# A nanobody against a RelE/StbE toxin

The target is an mRNA interferase toxin of the RelE/StbE family, from a type II toxin-antitoxin system in Candidatus Collierbacteria. The site is a mostly helical surface where leucines lie among polar and charged side chains.

Target sequence: MEIEYPKRFLKAVRNLPLSEQLLLSQKIEIFKNNPQDPKLKTHQLTGKLKHIHSFSLTHSKRVLFVINDSKYIFIAVGSHDQVYR

Starting nanobody: QVQLQESGGGLEQAGDSLRLSCAASGLTVSKLAMGWFRQAPGKEREFVAYIIGNIDFTYYTNSVKGRFTISRDNAKNTVYLQMNSLKPEDTAVYYCARARPGSSDDPFELFDYWGQGTQVTVSS

In silico complex, binder last:
């Protein structure tokens, strides 16, 4: 499995508290094993955004990703307002 | 039986470079957040840098940015701190630490296991 972390995604990670950066690291290991693991609550967005997928970081924060040529590209992390705008 | 063994400390002159090593056993450094802390004489332990290896994310305290580099060698299960342009203010015992996810906002609670430390002394 190949995952890309663009610079803009890593900048968003820097804005997370350390505890959430560590939780993100843990969730990414789960994702590498099974992107559909129930702990992630992964789902595909709807409408114009149907090419974008989401998994849970915290109750209020999510990770957005896309799948391109068998690569996973993590594009955003943050609260609902931060990632869906 | 987690063990973190720091090495590579010593006496250096200002402007010199030094590389610290942290050999780990009982954990996998590429799957965890690892960090370096330091404690100068008469001061509280302070954060220096951490690395989250599975996303290649690094973070540094302001006083070491541009001078220190944290890295890891997965084959050796070892974390490094490359310290360039050393200053007398860098004189301290340097500790390697590992972190696990938790609910605390206190970074010292999140880095919950520590090595024995290695002394770095920088003379002017």
């Amino acid at each position: 499995m190949e995952i890309e972390y663009p610079k803009r995604f890593l900048k968003a990670v820097r804005n997370l508290p350390l505890s959430e950066q560590l939780l993100l690291s843990q969730k990414i290991e789960i994702f590498k094993n099974n992107p559909q693991d129930p702990k992630l609550k992964t789902h595909q967005l709807t409408g114009k955004l149907k090419h974008i997928h989401s998994f849970s970081l915290t109750h209020s924060k999510r990770v957005l990703f896309v799948i391109n040529d068998s690569k996973y590209i993590f594009i955003a992390v943050g609260s609902h307002d931060q990632v869906y705008r | 039986q987690v063990q973190l063994q720091e090495s590579g400390g010593g006496l250096e002159q200002a402007g010199d470079s030094l590389r610290l090593s942290c050999a780990a056993s009982g954990l996998t450094v590429s799957k965890l957040a690892m960090g370096w802390f330091r404690q100068a004489p008469g001061k509280e332990r302070e954060f220096v840098a951490y690395i989250i290896g599975n996303i290649d994310f690094t973070y540094y305290t302001n006083s070491v940015k541009g001078r220190f580099t944290i890295s890891r060698d997965n084959a050796k299960n070892t974390v490094y701190l490359q310290m360039n342009s050393l200053k007398p203010e860098d004189t301290a015992v340097y500790y390697c630490a590992r972190a696990r996810p938790g609910s605390s906002d206190d970074p010292f609670e999140l880095f919950d296991y520590w090595g024995q430390g290695t002394q770095v002394t920088v003379s002017s």

All structures and binding changes here come from computation, not measurement. Numbering is sequential along each chain, and residues belong to the binder unless marked as the target's. Each variant is built from and compared with the working design, the best so far.

## CDR2 and CDR3 along the helical face

Problem: What follows from I55->L and F57->M in CDR2, with P101->L in CDR3?

Solution: The predicted effect is negative. L55 keeps target Y5 and adds target L24 and I28, but M57 trades target Q21 for L10, and L101 loses target Q26. Each replacement keeps a nonpolar side chain, so shape may be the issue, though none is isolated.

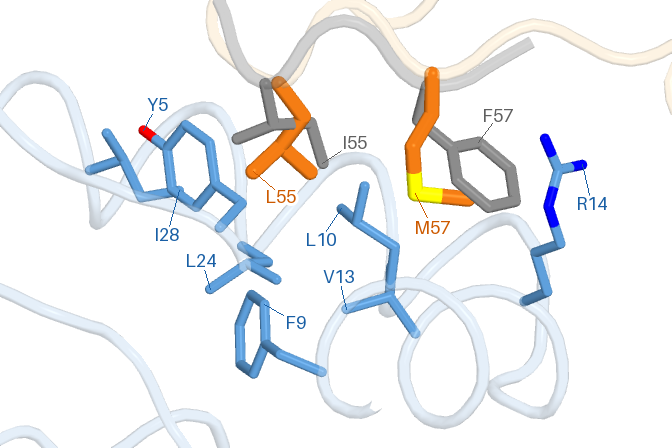
I55->L and F57->M near target Y5, V13, R14 and I28, with old side chains gray, new ones orange and target residues blue. Only one of the repeated predictions is pictured each time, with dashes for its possible hydrogen bonds; some don't hold up in repeat predictions, and the text doesn't count them.

Problem: How does Y50->W in CDR2 fare?

Solution: It is predicted to bind far worse. Y50 rests against target L18 and hydrogen-bonds to target Q21, whereas the variant cannot be placed reliably. Tryptophan's greater bulk or missing hydroxyl could be responsible.

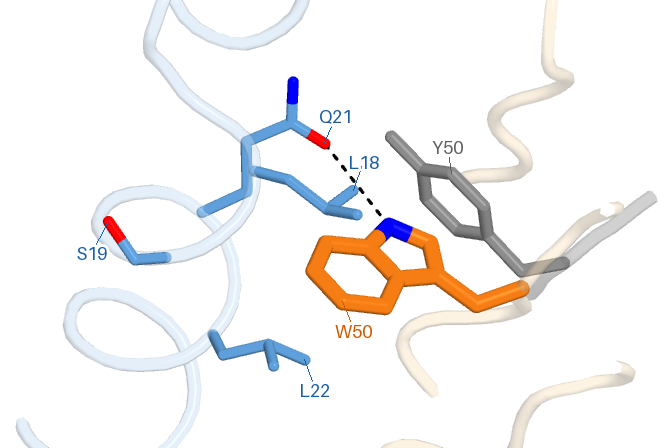
Y50->W beside target L18, Q21 and L22.

Problem: What does F57->A do?

Solution: The modelled interaction gets weaker. The ring lies against target V13, R14 and Q21, while alanine only grazes that valine. The backbone hydrogen bond from T58 to target R14 also disappears. New packing of A33 on target L22 apparently does not make up for the ring.

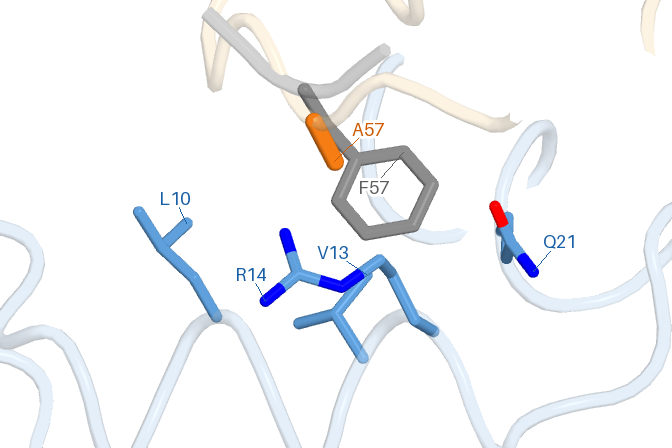
F57->A near target V13, R14 and Q21.

Problem: What is the effect of I55->S?

Solution: It is strongly disfavored by the calculation. I55 packs against target Y5, and with serine no dependable arrangement emerges. A small polar side chain probably covers this aromatic surface poorly.

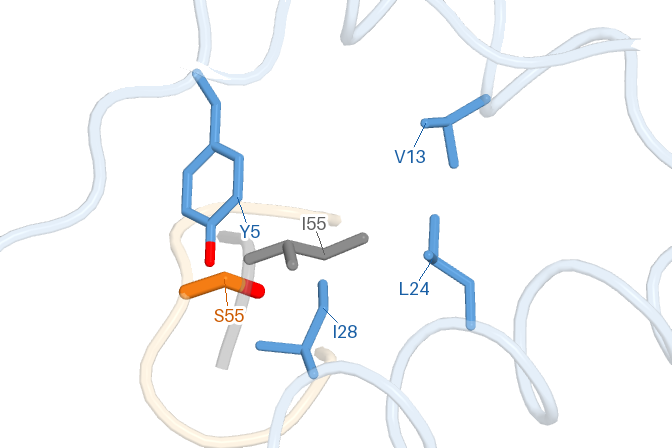
I55->S with target Y5, V13, L24 and I28.

Problem: What if Y50->T, I55->S and F57->G come together?

Solution: This variant comes out far behind in the prediction. It removes the large side chains that meet target Y5, V13, R14, L18 and Q21, and its placement is uncertain. Given its effect alone, I55->S may be enough to explain this.

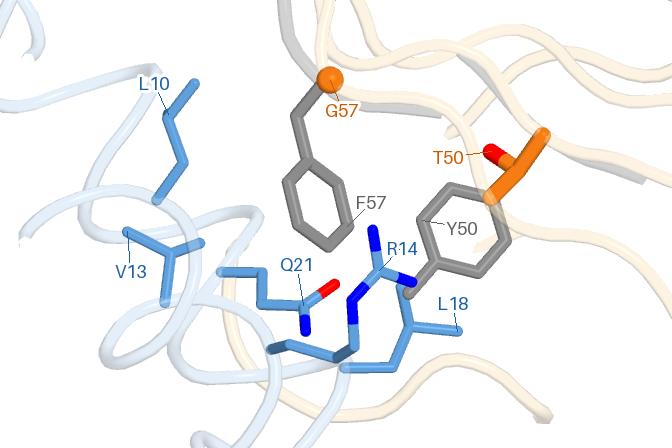
F57->G and Y50->T, overlaid on the earlier pose, near target V13, R14, L18 and Q21.

Problem: How do I52->F, N54->T and Y59->Q in CDR2 combine with L110->I in CDR3?

Solution: The modelled interaction gets much weaker. N54 hydrogen-bonds to target S25 and E29, whereas T54 bonds only to target K32. F52 shifts from target L22 to S25, I110 gives up target L18 and S19, and position 59 stays peripheral. Losing the amide's hydrogen bonds is one plausible cause.

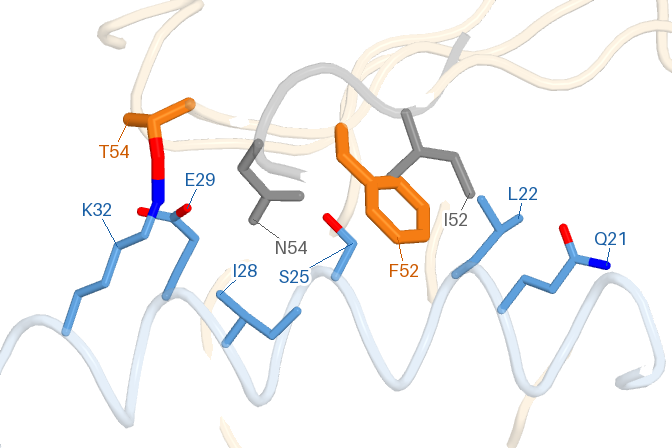
N54->T and I52->F near target Q21, S25, E29 and K32.

Problem: What happens with F57->Y plus P101->V, G102->I and L110->G in CDR3?

Solution: The predicted effect is strongly negative. In the working design, P101 and L110 both lean on target L22, G102 skims target S19, and F57 covers target V13 and R14. The variant has no trustworthy pose. Changing proline and glycine positions may reshape CDR3, but contacts cannot confirm this.

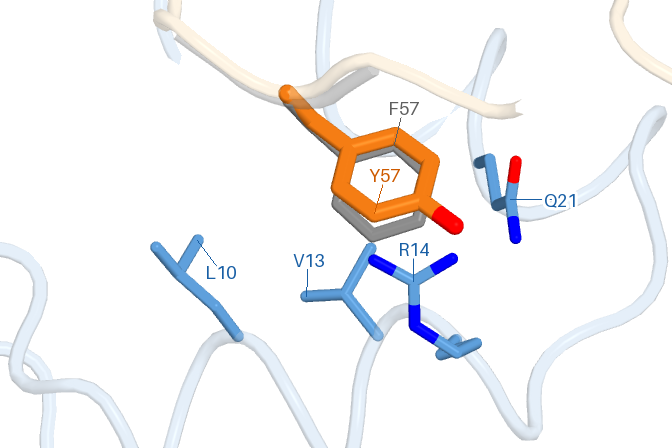
F57->Y, overlaid on the earlier pose, near target V13, R14 and Q21.

Problem: How does CDR3 respond to R100->S, P107->R and L110->I?

Solution: The variant is predicted to bind much worse. P107 sits on target L18, while arginine finds no lasting partner. P101 also leaves target L22, though D105 gains target P17. Positions 100 and 110 keep their contacts, so a long, charged side chain facing a leucine is the likelier, unproven, problem.

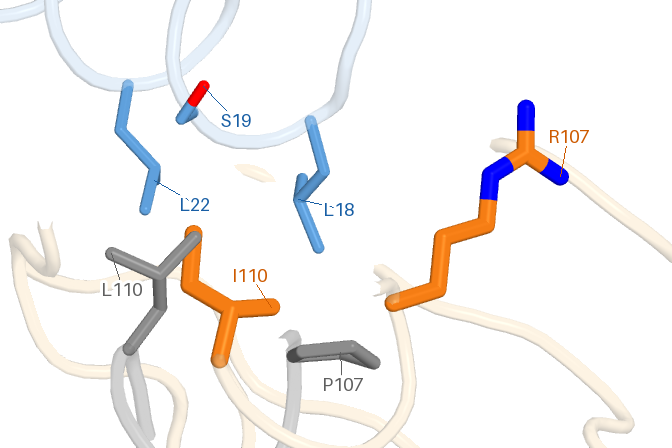
L110->I and P107->R with target L18, S19 and L22.

## Around target R14 and L22

Problem: What does T58->W in CDR2 change?

Solution: It comes out behind in the prediction. Both residues hydrogen-bond to target R14 through their backbone, so the contacts leave this unexplained.

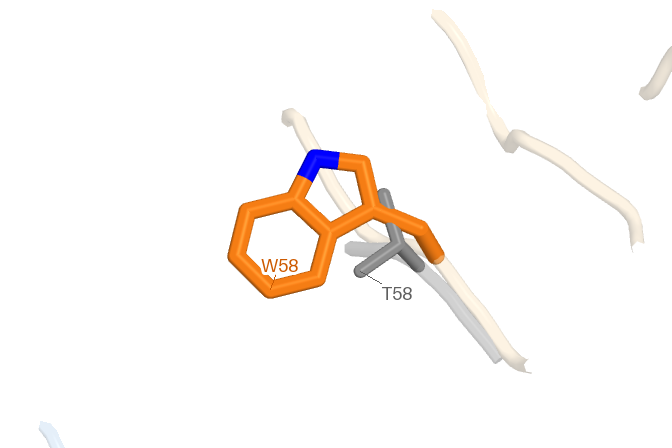
T58->W, with no target residue near enough to draw.

Problem: What results from I52->M, I55->L, T58->S and Y59->Q?

Solution: The set is disfavored by the calculation. M52 moves from target L22 to S25, while L55 and S58 keep their partners. Q59 gains a hydrogen bond to target R14, and Y50 and F111 close onto target L22 as P101 leaves it. The cause is unclear, and added contacts evidently do not guarantee improvement.

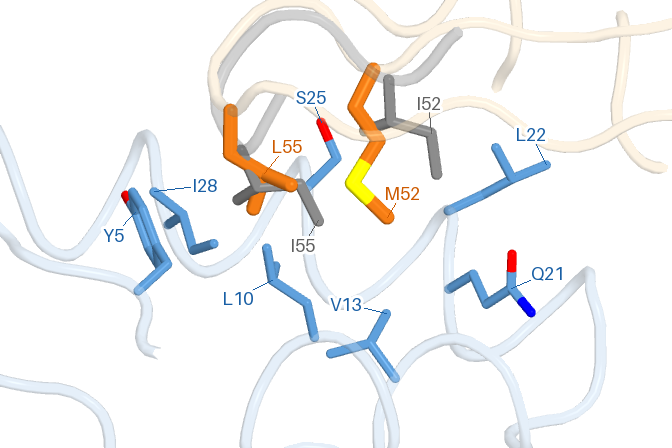
I55->L and I52->M near target Y5, Q21, L22 and S25.

Problem: How does L110->A fare?

Solution: It is predicted to bind better and becomes the working design. Leucine presses on target L18, S19 and L22, whereas alanine only brushes the two leucines. P101 also stops packing on target L22. These losses do not explain the gain, although a smaller side chain might let CDR3 settle more comfortably.

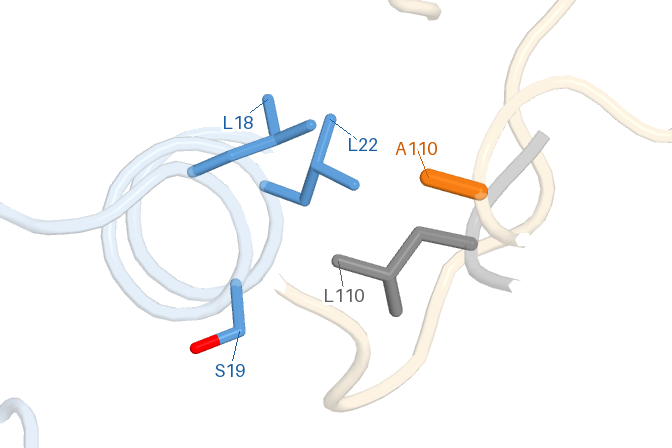
L110->A beside target L18, S19 and L22.

Problem: What follows from F57->D?

Solution: The modelled interaction becomes far weaker. Aspartate forms a salt bridge with target R14 but abandons target V13 and Q21, and T58 loses its backbone hydrogen bond. Together with the alanine result, this suggests that broad packing matters more here than pairing charges.

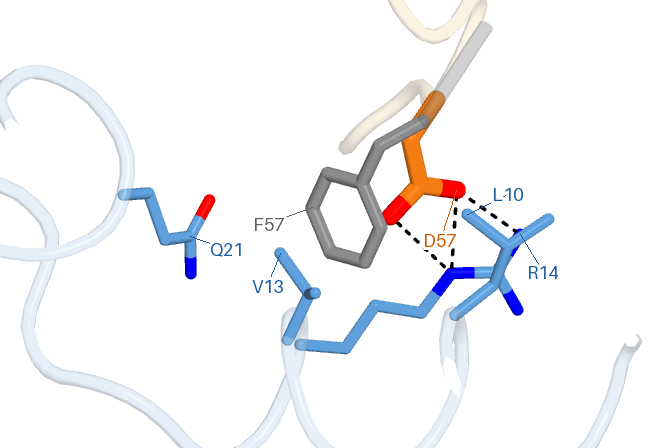
F57->D near target V13, R14 and Q21.

Problem: What about A33->V in CDR1, F57->Y in CDR2, and A99->G and F108->L in CDR3?

Solution: The variant comes out ahead in the prediction, and all four replacements carry forward. V33 now packs against target L22 as G99 withdraws, perhaps giving that leucine a better nonpolar partner. Y57 retains only target R14, and position 108 remains without steady contact.

Elsewhere, N54 gains target I28, I55 gains target V13, and A110 settles on target L18. The T58 backbone hydrogen bond is lost, so it appears dispensable. No single replacement can take the credit.

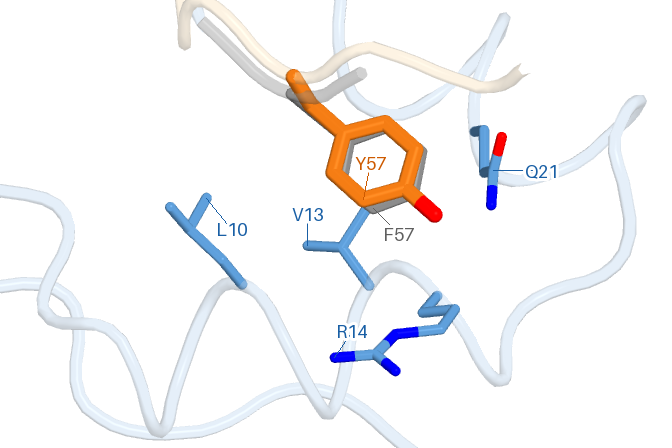
F57->Y with target L10, V13, R14 and Q21.

## The loops around target L18 and S19

Problem: What do G99->D, P101->Y and D105->N do to CDR3?

Solution: The calculation strongly disfavors them. Beforehand, G99 lies near target L22, P101 rests on target Q26, and D105 hydrogen-bonds to target S19. Afterwards, no reliable complex emerges. A charge beside leucine or the loss of proline's rigidity could contribute.

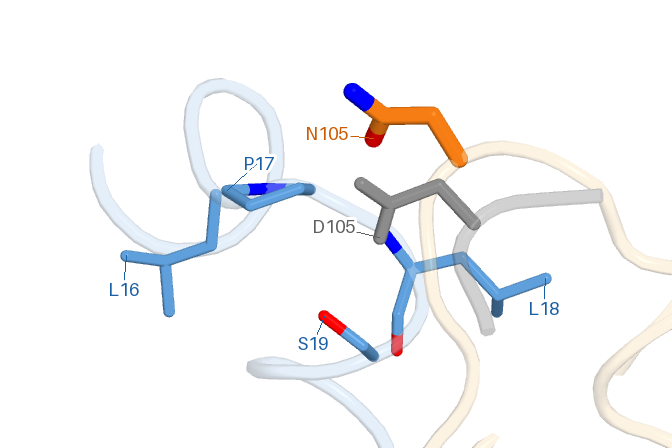
D105->N, overlaid on the earlier pose, near target P17, L18 and S19.

Problem: How do R100->V, S103->L and P107->R fare in the same loop?

Solution: Predicted binding is far worse. R100 and S103 make only glancing contacts, while P107 packs against target L18. The variant's pose is too uncertain to interpret. Both variants containing P107->R do badly, which casts suspicion on it without isolating it.

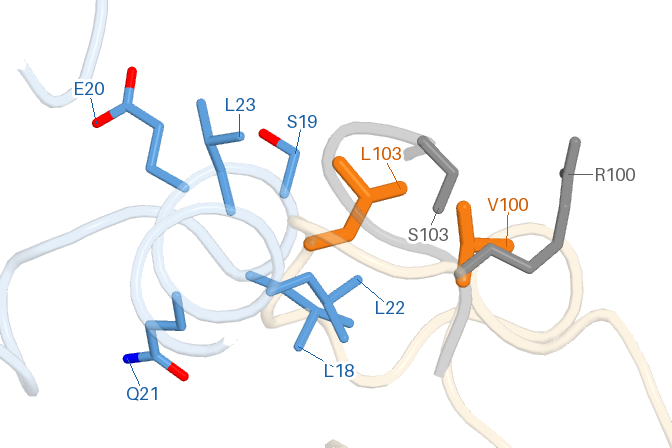
S103->L and R100->V, overlaid on the earlier pose, near target S19, L22 and L23.

Problem: What comes of L32->N in CDR1, G53->A in CDR2 and D105->N in CDR3?

Solution: The predicted effect is positive, and all three join the working design. N105 keeps the hydrogen bonds to target S19 and adds one to the backbone of target L18. Unlike aspartate, asparagine can donate as well as accept, which may suit this backbone.

Position 32 still grazes target S25, position 53 has no steady contact, and N54 loses packing on target S25 and I28. D105->N also appears in a strongly disfavored variant, so any benefit cannot be separated from its companions.

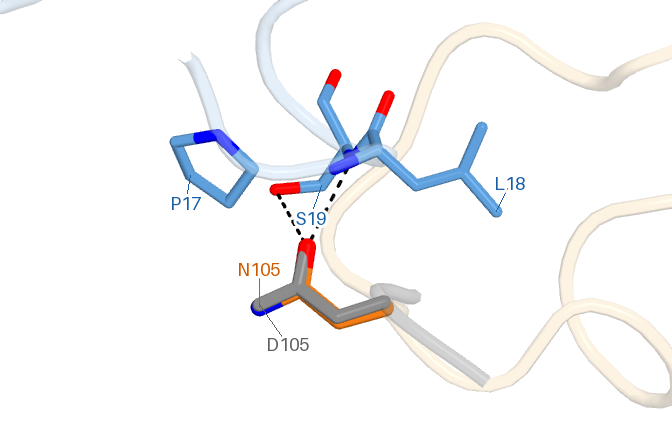
D105->N beside target P17, L18 and S19.

## The whole interface

The best design carries L32->N, A33->V, G53->A, F57->Y, A99->G, D105->N, F108->L and L110->A. It is predicted to bind far better than the start, with a confidently modelled interface.

Final sequence: QVQLQESGGGLEQAGDSLRLSCAASGLTVSKNVMGWFRQAPGKEREFVAYIIANIDYTYYTNSVKGRFTISRDNAKNTVYLQMNSLKPEDTAVYYCARGRPGSSNDPLEAFDYWGQGTQVTVSS

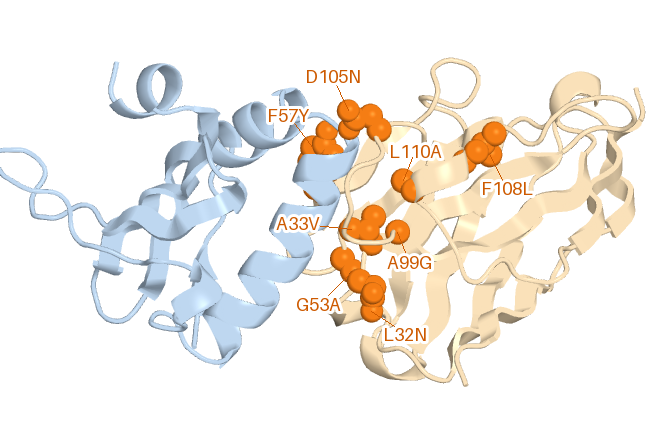
The final complex, with the target pale blue, the binder pale orange and side chains that differ from the start as orange spheres.

In CDR2, the predictions favor tyrosine at 50 against target L18 and Q21, isoleucine at 55 against target Y5, L10 and V13, and an aromatic ring at 57 over target V13 and R14. Single replacements support the importance of all three positions. Evidence for keeping I52 against target Q21, and N54 bonded to target S25 and E29, comes only from combined replacements.

Around the target's leucines, the predictions favor alanine over leucine at 110. Less directly, they support compact nonpolar side chains, with V33 on target L22, P107 on target L18 and P101 on nearby target Q26, plus an amide at 105 bonding to target L18 and S19.

The calculation argues against tryptophan at 50 or 58, serine at 55, alanine or aspartate at 57, and probably arginine at 107.